# Tuning a minibinder against a bacterial polyketide cyclase

The binder covered a patch of this bacterial polyketide cyclase built from a helical face and neighbouring loops. Alanines, phenylalanines and an isoleucine made much of it hydrophobic, while a lysine and an arginine formed a positively charged edge.

Target sequence: MKNITFAIAASLAFCLHAAYAADDARLERNKKAVLDFYDKGLNQKDFDAASEHFGATYIQHNPIAADGPQGFKAFVEFLKSKFPQSRSEVKRVFAEGDYVILHVHAMREPGTRGAAIVDIFRLDANGKIVEHWDVRQDVPEKAANNNTMF

Starting binder, 84 residues: MSKEERLIVAFFSELEQLLGKAPPEVRKIIEETVEKIKKGNIPTVKEVYKILSKILDDPDLDEDIEDRAQMLFIALKIEEDAKK

This is the structural model for those sequences.
Amino acid sequence: MKNITFAIAASLAFCLHAAYAADDARLERNKKAVLDFYDKGLNQKDFDAASEHFGATYIQHNPIAADGPQGFKAFVEFLKSKFPQSRSEVKRVFAEGDYVILHVHAMREPGTRGAAIVDIFRLDANGKIVEHWDVRQDVPEKAANNNTMF
Amino acid sequence: MSKEERLIVAFFSELEQLLGKAPPEVRKIIEETVEKIKKGNIPTVKEVYKILSKILDDPDLDEDIEDRAQMLFIALKIEEDAKK
Repeated sequence: MKNITFAIAASLAFCLHAAYAADDARLERNKKAVLDFYDKGLNQKDFDAASEHFGATYIQHNPIAADGPQGFKAFVEFLKSKFPQSRSEVKRVFAEGDYVILHVHAMREPGTRGAAIVDIFRLDANGKIVEHWDVRQDVPEKAANNNTMF
Repeated sequence: MSKEERLIVAFFSELEQLLGKAPPEVRKIIEETVEKIKKGNIPTVKEVYKILSKILDDPDLDEDIEDRAQMLFIALKIEEDAKK
């Protein structure tokens, strides 16, 4: 009785530890996928390379973009044509569950004030991007504090 | 609504919030188009291209309005090409 109870408890502890390790690896994989997607699309302006990260859908919640990969393509083409030197600098990346969140400084030209963006991505079980939200706030010329938006 | 109609409605709804930045001629275009949309008369893609051309031709156009107009033009073009 004691030996069977100890063996069951030890097996359960080992399985729980392995589950935490797998979850951490999944979160890191998801962060890397979103960071690669973001850089290829918005900094390199390479829709085709970025689109390899899309899953079966790309559900877009930004109200001024078309749903699906075509909405993302339109934005990449806009940047390429009008702001070919634009840079999106990721300041912070977070992952929880199936979600990745980016805190971004987006600039039309390097060294300009630009905007702060928060992006939220959802990934599927295979680490593919399937859903996106964002919010944007322009960096003002003057601020009530000296801490920056970043 | 079609994808194109959703894009057109969203664009003019956003421009209604930017009326304070619009030159007088562009403001009139936005207001007239928004009123038609509220009555259920969404302009066609062909009509929107004409509207965008007129907006983009204004020498006093605010940069935010210009960027939105250019992005709508590109988005509509992509949707048209996707149907082929």

The binder's helix 4 lay along the target from Gln70 to Lys82 and reached Arg108, while helix 1 touched the target loop carrying Ile64 and Ala66. All structures and binding outcomes here were computed, and none was measured at the bench.

## 1. Glu66→Tyr + Ala75→Met

In helix 4, Glu66 formed a salt bridge with target Lys82, and Ala75 grazed target Ala74. Changing both made predicted binding much weaker than for the starting design, with no reliable placement on the target. Lost charge pairing or crowding by methionine could have been responsible.

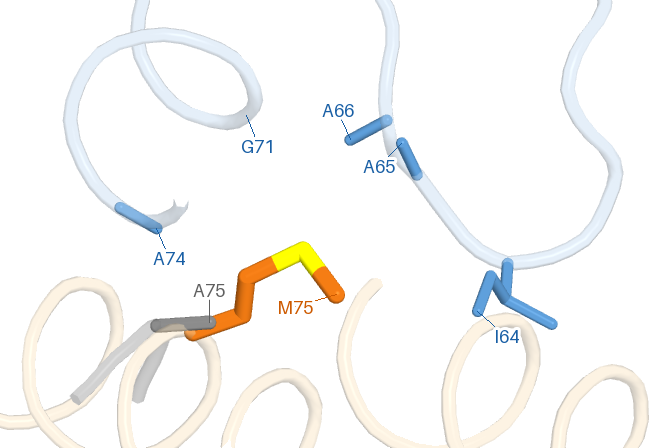
Ala75→Met near target Ala66 and Ala74, with the old side chain gray, the new one orange and target residues blue. Dashes in these pictures mark polar contacts in a single prediction; a bond that most other predictions lack is treated as absent in the text.

## 2. Ile78→His

Binder Ile78, late in helix 4, rested against target Gln70, Lys73 and Ala74. Predicted affinity fell sharply. No convincing complex emerged, suggesting that a polar ring was a poor substitute for this aliphatic contact.

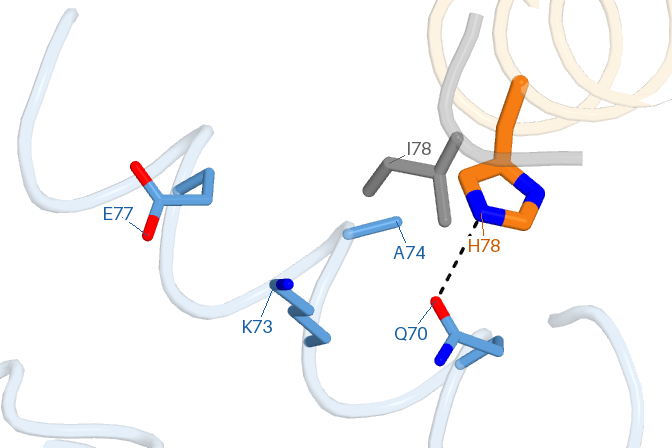
Ile78→His with target Gln70, Lys73, Ala74 and Glu77.

## 3. Asp67→Met + Arg68→Trp

Binder Asp67 touched target Phe78 and paired with both Lys82 and Arg108, while binder Arg68 skimmed target Ile64. The variant came out far behind in the prediction, and its position on the target was uncertain. Removing the bridging carboxylate probably hurt, though the bulky tryptophan may have contributed.

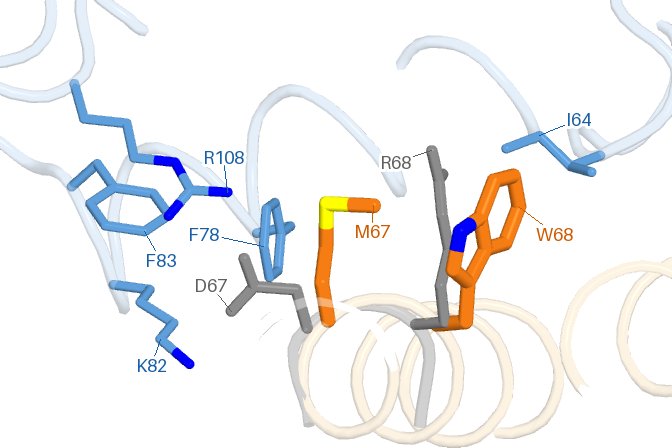
Asp67→Met + Arg68→Trp, overlaid on the earlier pose, with target Ile64, Phe78, Lys82 and Arg108.

## 4. Ile74→Phe + Ala82→Thr

On helix 4, Ile74 sat against target Ala74, Glu77 and Phe78, and Ala82 just reached target Gln70. Predicted binding was weaker. The new ring added target Ser81 and the threonine hydrogen-bonded to target Gln70, but the binder's own Gln70 lost its hydrogen bond to target Lys82. The larger ring may have disturbed how the helix sat.

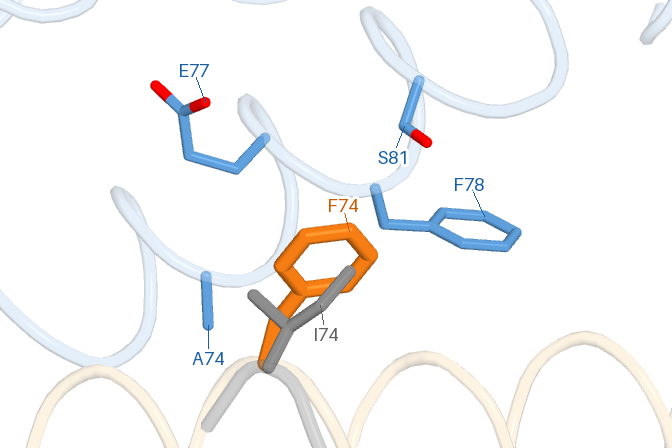
Ile74→Phe beside target Ala74, Glu77, Phe78 and Ser81.

## 5. Lys3→Gln + Lys46→Glu + Glu66→Asp

Lys3 in helix 1 brushed target Asp67 and Gln70, Lys46 in helix 3 had no lasting target contact, and binder Glu66 paired with target Lys82. Predicted affinity rose, and this variant replaced the starting design as the current lead. Gln3 settled against target Ala66, Asp66 kept the salt bridge, and Glu46 stayed off the interface. The added packing may have helped offset binder Gln70's lost hydrogen bond to target Lys82.

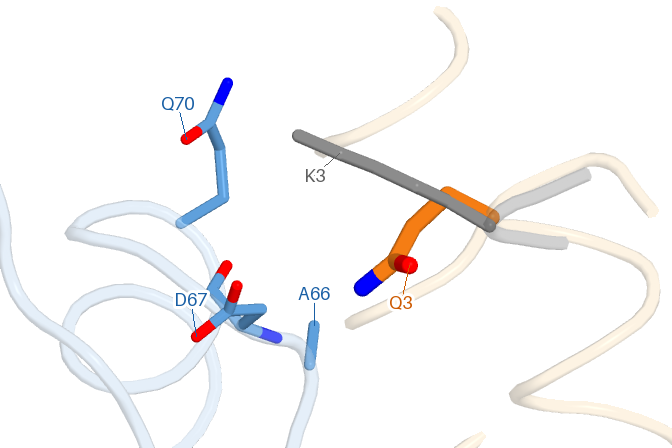
Lys3→Gln near target Ala66, Asp67 and Gln70.

## 6. Gln3→Lys

This change restored the original lysine where binder Gln3 lay against target Ala66. The prediction put it far behind the current lead. Lys3 held no stable contact and the binder shifted, which suggested that glutamine had mattered in the previous variant, perhaps because a neutral side chain suited the nonpolar alanine.

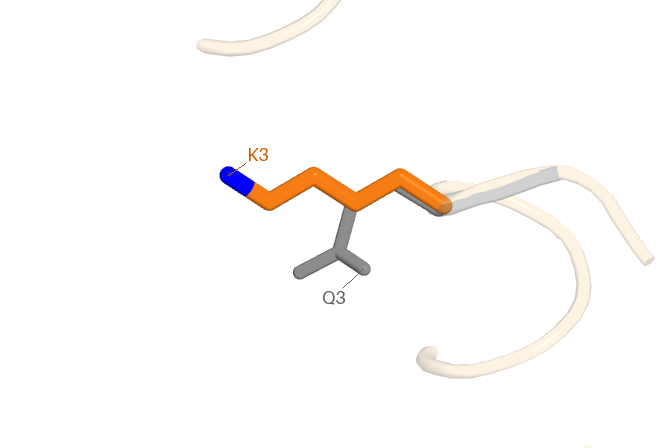
Gln3→Lys, with the old binder overlaid on the new pose and no target residue near enough to draw.

## 7. Leu7→Ile + Glu63→Val + Ile78→Gln

Leu7 in helix 1 contacted target Ala66. In helix 4, Glu63 grazed target Lys82 and Phe83, and Ile78 met target Gln70, Lys73 and Ala74. Predicted affinity fell. The binder docked differently, with Ile7 off the target, Val63 skimming target Asp138, and Gln78 retaining only target Ala74. Poorer hydrophobic packing was a plausible cause.

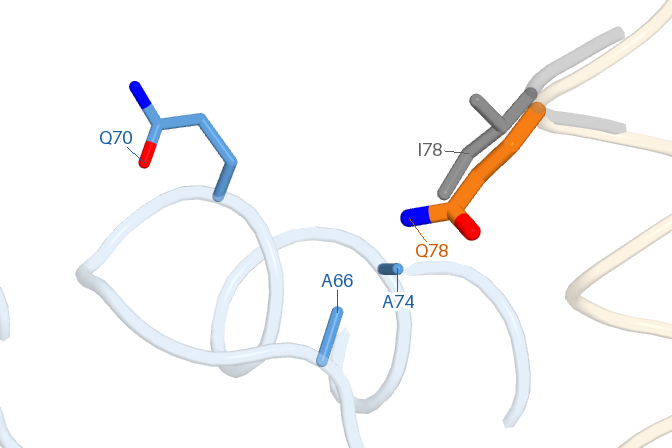
Ile78→Gln, with the old binder overlaid on the new pose, near target Ala66, Gln70 and Ala74.

## 8. Leu7→Phe + Ile78→Leu + Glu79→Asp

Binder Leu7 leaned on target Ala66, and binder Ile78 on target Gln70, Lys73 and Ala74. Its neighbour Glu79 lightly touched target Ala66 and Gln70. Predicted binding was far weaker, and no dependable arrangement was found. Positions 7 and 78 both remained hydrophobic, so shape may have mattered, though no single change could be blamed.

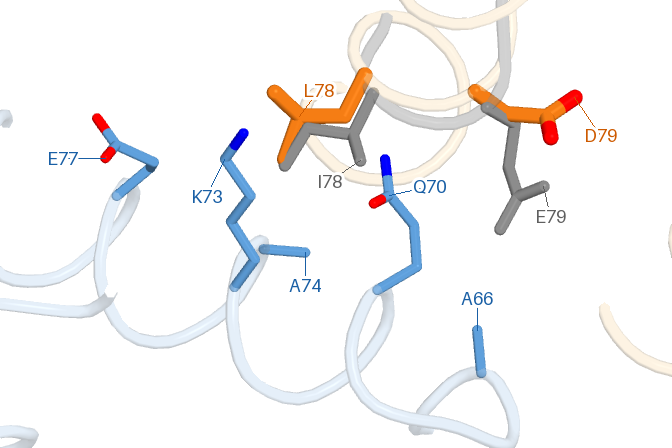
Ile78→Leu + Glu79→Asp with target Ala66, Gln70, Lys73 and Ala74.

## 9. Asp67→Ile + Ala82→Lys

Binder Asp67 bridged target Lys82 and Arg108 while touching Phe78 and Phe83, and binder Ala82 brushed target Gln70. The variant came out far behind in the prediction and could not be placed reliably. Removing an acid and adding a base probably suited this partly positive surface poorly.

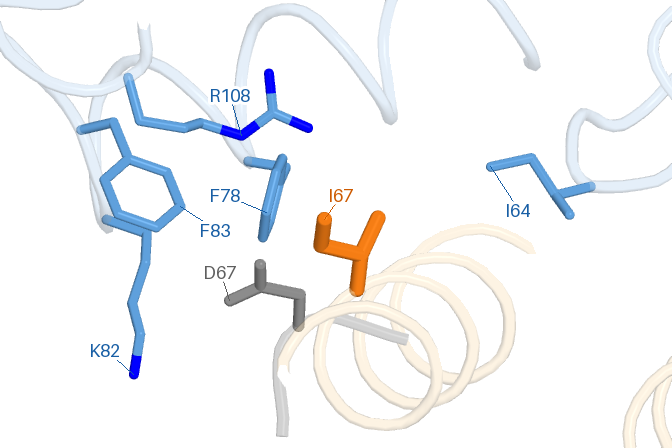
Asp67→Ile among target Phe78, Lys82, Phe83 and Arg108.

## 10. Gln70→Asp + Ile74→Val

Midway along helix 4, Gln70 touched target Phe78, and Ile74 met target Ala74, Glu77 and Phe78. Predicted affinity rose greatly, and both changes were carried forward. Asp70 kept Phe78 and added a salt bridge to target Lys82, while the smaller Val74 kept isoleucine's partners. Binder Phe11 and Glu63 also gained packing against target Ile64 and Arg108, respectively. Better charge pairing, a closer fit or both could explain the gain.

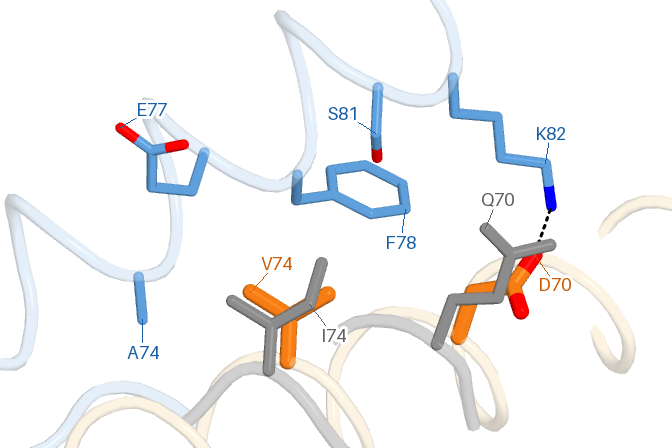
Gln70→Asp + Ile74→Val with target Ala74, Glu77, Phe78 and Lys82.

## 11. Phe11→Leu

Phe11 in helix 1 lay against target Ile64. Predicted binding was essentially unchanged, and the current lead stood. Leucine reached Ile64 too, so an aromatic ring seemed unnecessary, although binder Met71 lost its contact with target Phe75.

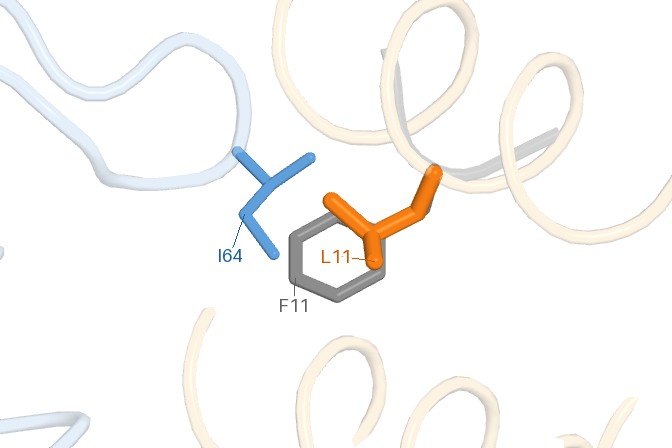
Phe11→Leu beside target Ile64.

## 12. Ile78→Phe

Binder Ile78 still nestled among target Gln70, Lys73 and Ala74. With phenylalanine there, predicted affinity fell steeply. The new residue kept those partners, added target Glu77 and made a backbone hydrogen bond to target Gln70, so the contacts did not explain the loss.

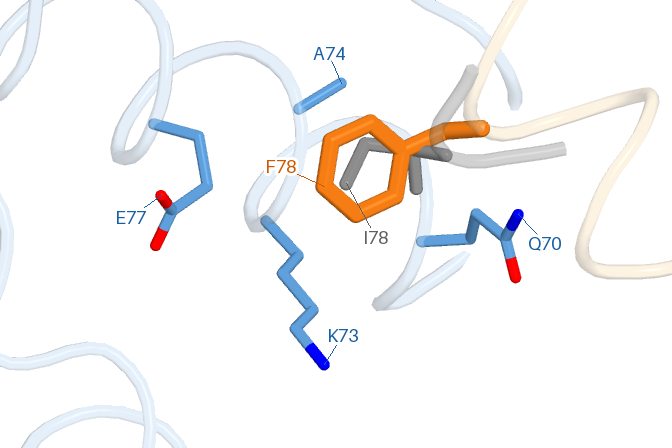
Ile78→Phe against target Gln70, Lys73, Ala74 and Glu77.

## 13. Gln3→Asp + Phe11→Met + Ile78→Glu

Binder Gln3 and Phe11 touched target Ala66 and Ile64, respectively, and binder Ile78 covered target Gln70, Lys73 and Ala74. Predicted binding was much weaker. Met11 kept Ile64, but Asp3 left the target and Glu78 lost target Gln70. Charges at two packing positions were the likelier culprits.

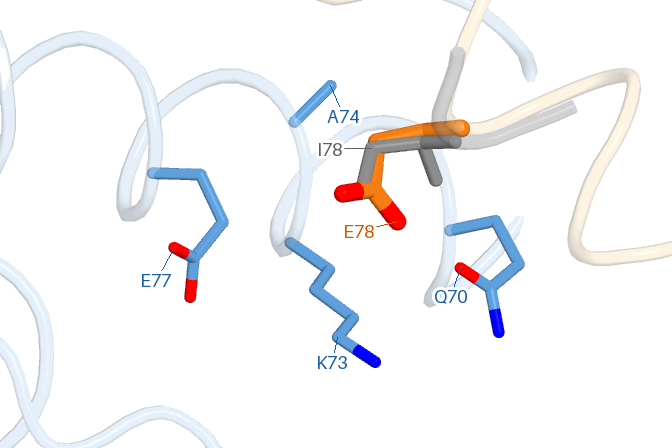
Ile78→Glu near target Gln70, Lys73, Ala74 and Glu77.

## 14. Glu63→Lys

Binder Glu63 lay along target Arg108 and formed a salt bridge with it. Reversing the charge left predicted affinity about level, and the change was not kept. Lys63 made no persistent contact, suggesting that this bridge was dispensable, perhaps because binder Asp67 could also engage Arg108.

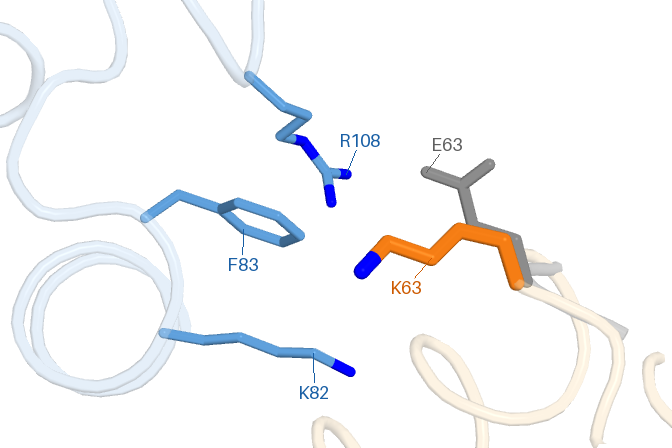
Glu63→Lys with target Lys82, Phe83 and Arg108.

## 15. Arg68→Leu

Arg68 in helix 4 rested on target Ile64. The variant came out ahead in the prediction and became the current lead. Leucine only grazed Ile64, so packing on the target did not account for the gain. Removing a positive charge from a helix facing target Lys82 and Arg108 may have helped.

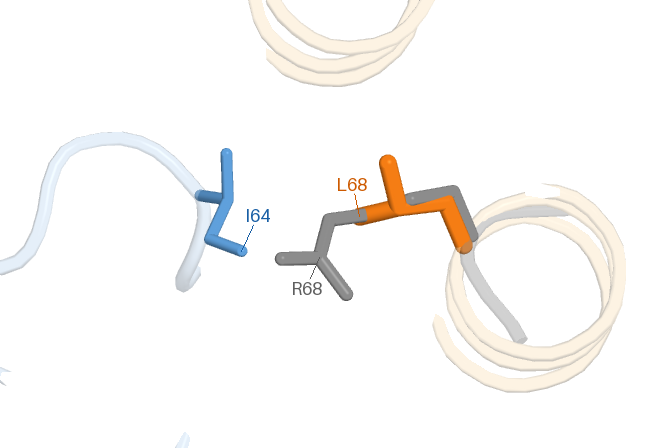
Arg68→Leu beside target Ile64.

## 16. Leu7→Met + Asp66→Ala + Met71→Gln

Binder Leu7 contacted target Ala66, Asp66 held target Lys82 through a salt bridge and a backbone hydrogen bond, and Met71 lay across target Phe75 and Phe78. Predicted affinity fell a long way. Gln71 kept both rings, but Met7 and Ala66 of the binder scarcely reached their partners, and binder Glu63 no longer packed against target Arg108. Losing the acid, loosening helix 1 or placing an amide against aromatic rings could each have contributed.

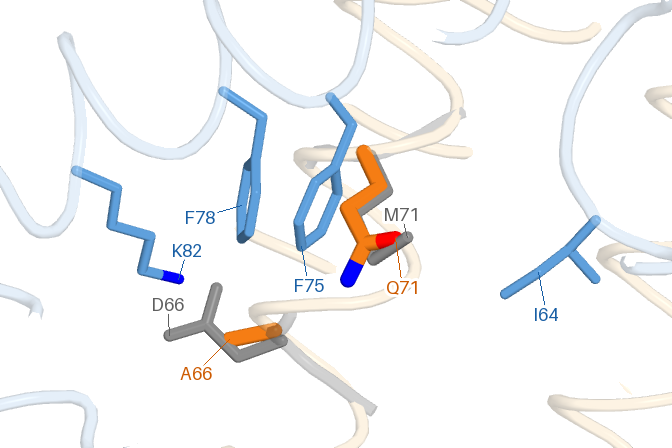
Asp66→Ala + Met71→Gln with target Ile64, Phe75, Phe78 and Lys82.

## The final design

Variant 15 was the best overall and came out far ahead of the start in the prediction, with a confidently modelled interface. It carried Lys3→Gln + Lys46→Glu + Glu66→Asp + Arg68→Leu + Gln70→Asp + Ile74→Val.

Final sequence: MSQEERLIVAFFSELEQLLGKAPPEVRKIIEETVEKIKKGNIPTVEEVYKILSKILDDPDLDEDIDDLADMLFVALKIEEDAKK

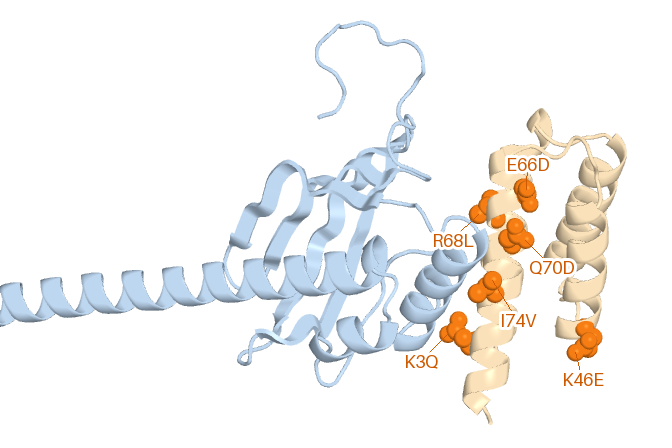
The whole final complex, with the target pale blue, the binder pale orange and side chains that differ from the start as orange spheres.

## What this target wants from a binder

The predictions favored a helix 4 that was acidic at one end and hydrophobic further along. Binder Asp66, Asp67 and Asp70 gathered around target Lys82, and binder Asp64 and Asp67 paired with target Arg108. The acid at 63 was optional, whereas every variant lacking one at 66 or 67 fell far behind, always alongside other changes. At 68, leucine was preferred to arginine.

Against the target's helical face, the favored design placed Met71, a compact Val74 and Ile78. No variant replacing that isoleucine kept up, and histidine and phenylalanine were each very costly alone. Facing the target loop, the predictions favored neutral Gln3, with Leu7 retained and either phenylalanine or leucine at 11. They argued against charge at binder position 3, rings at 78 and, more tentatively, extra bulk at 74.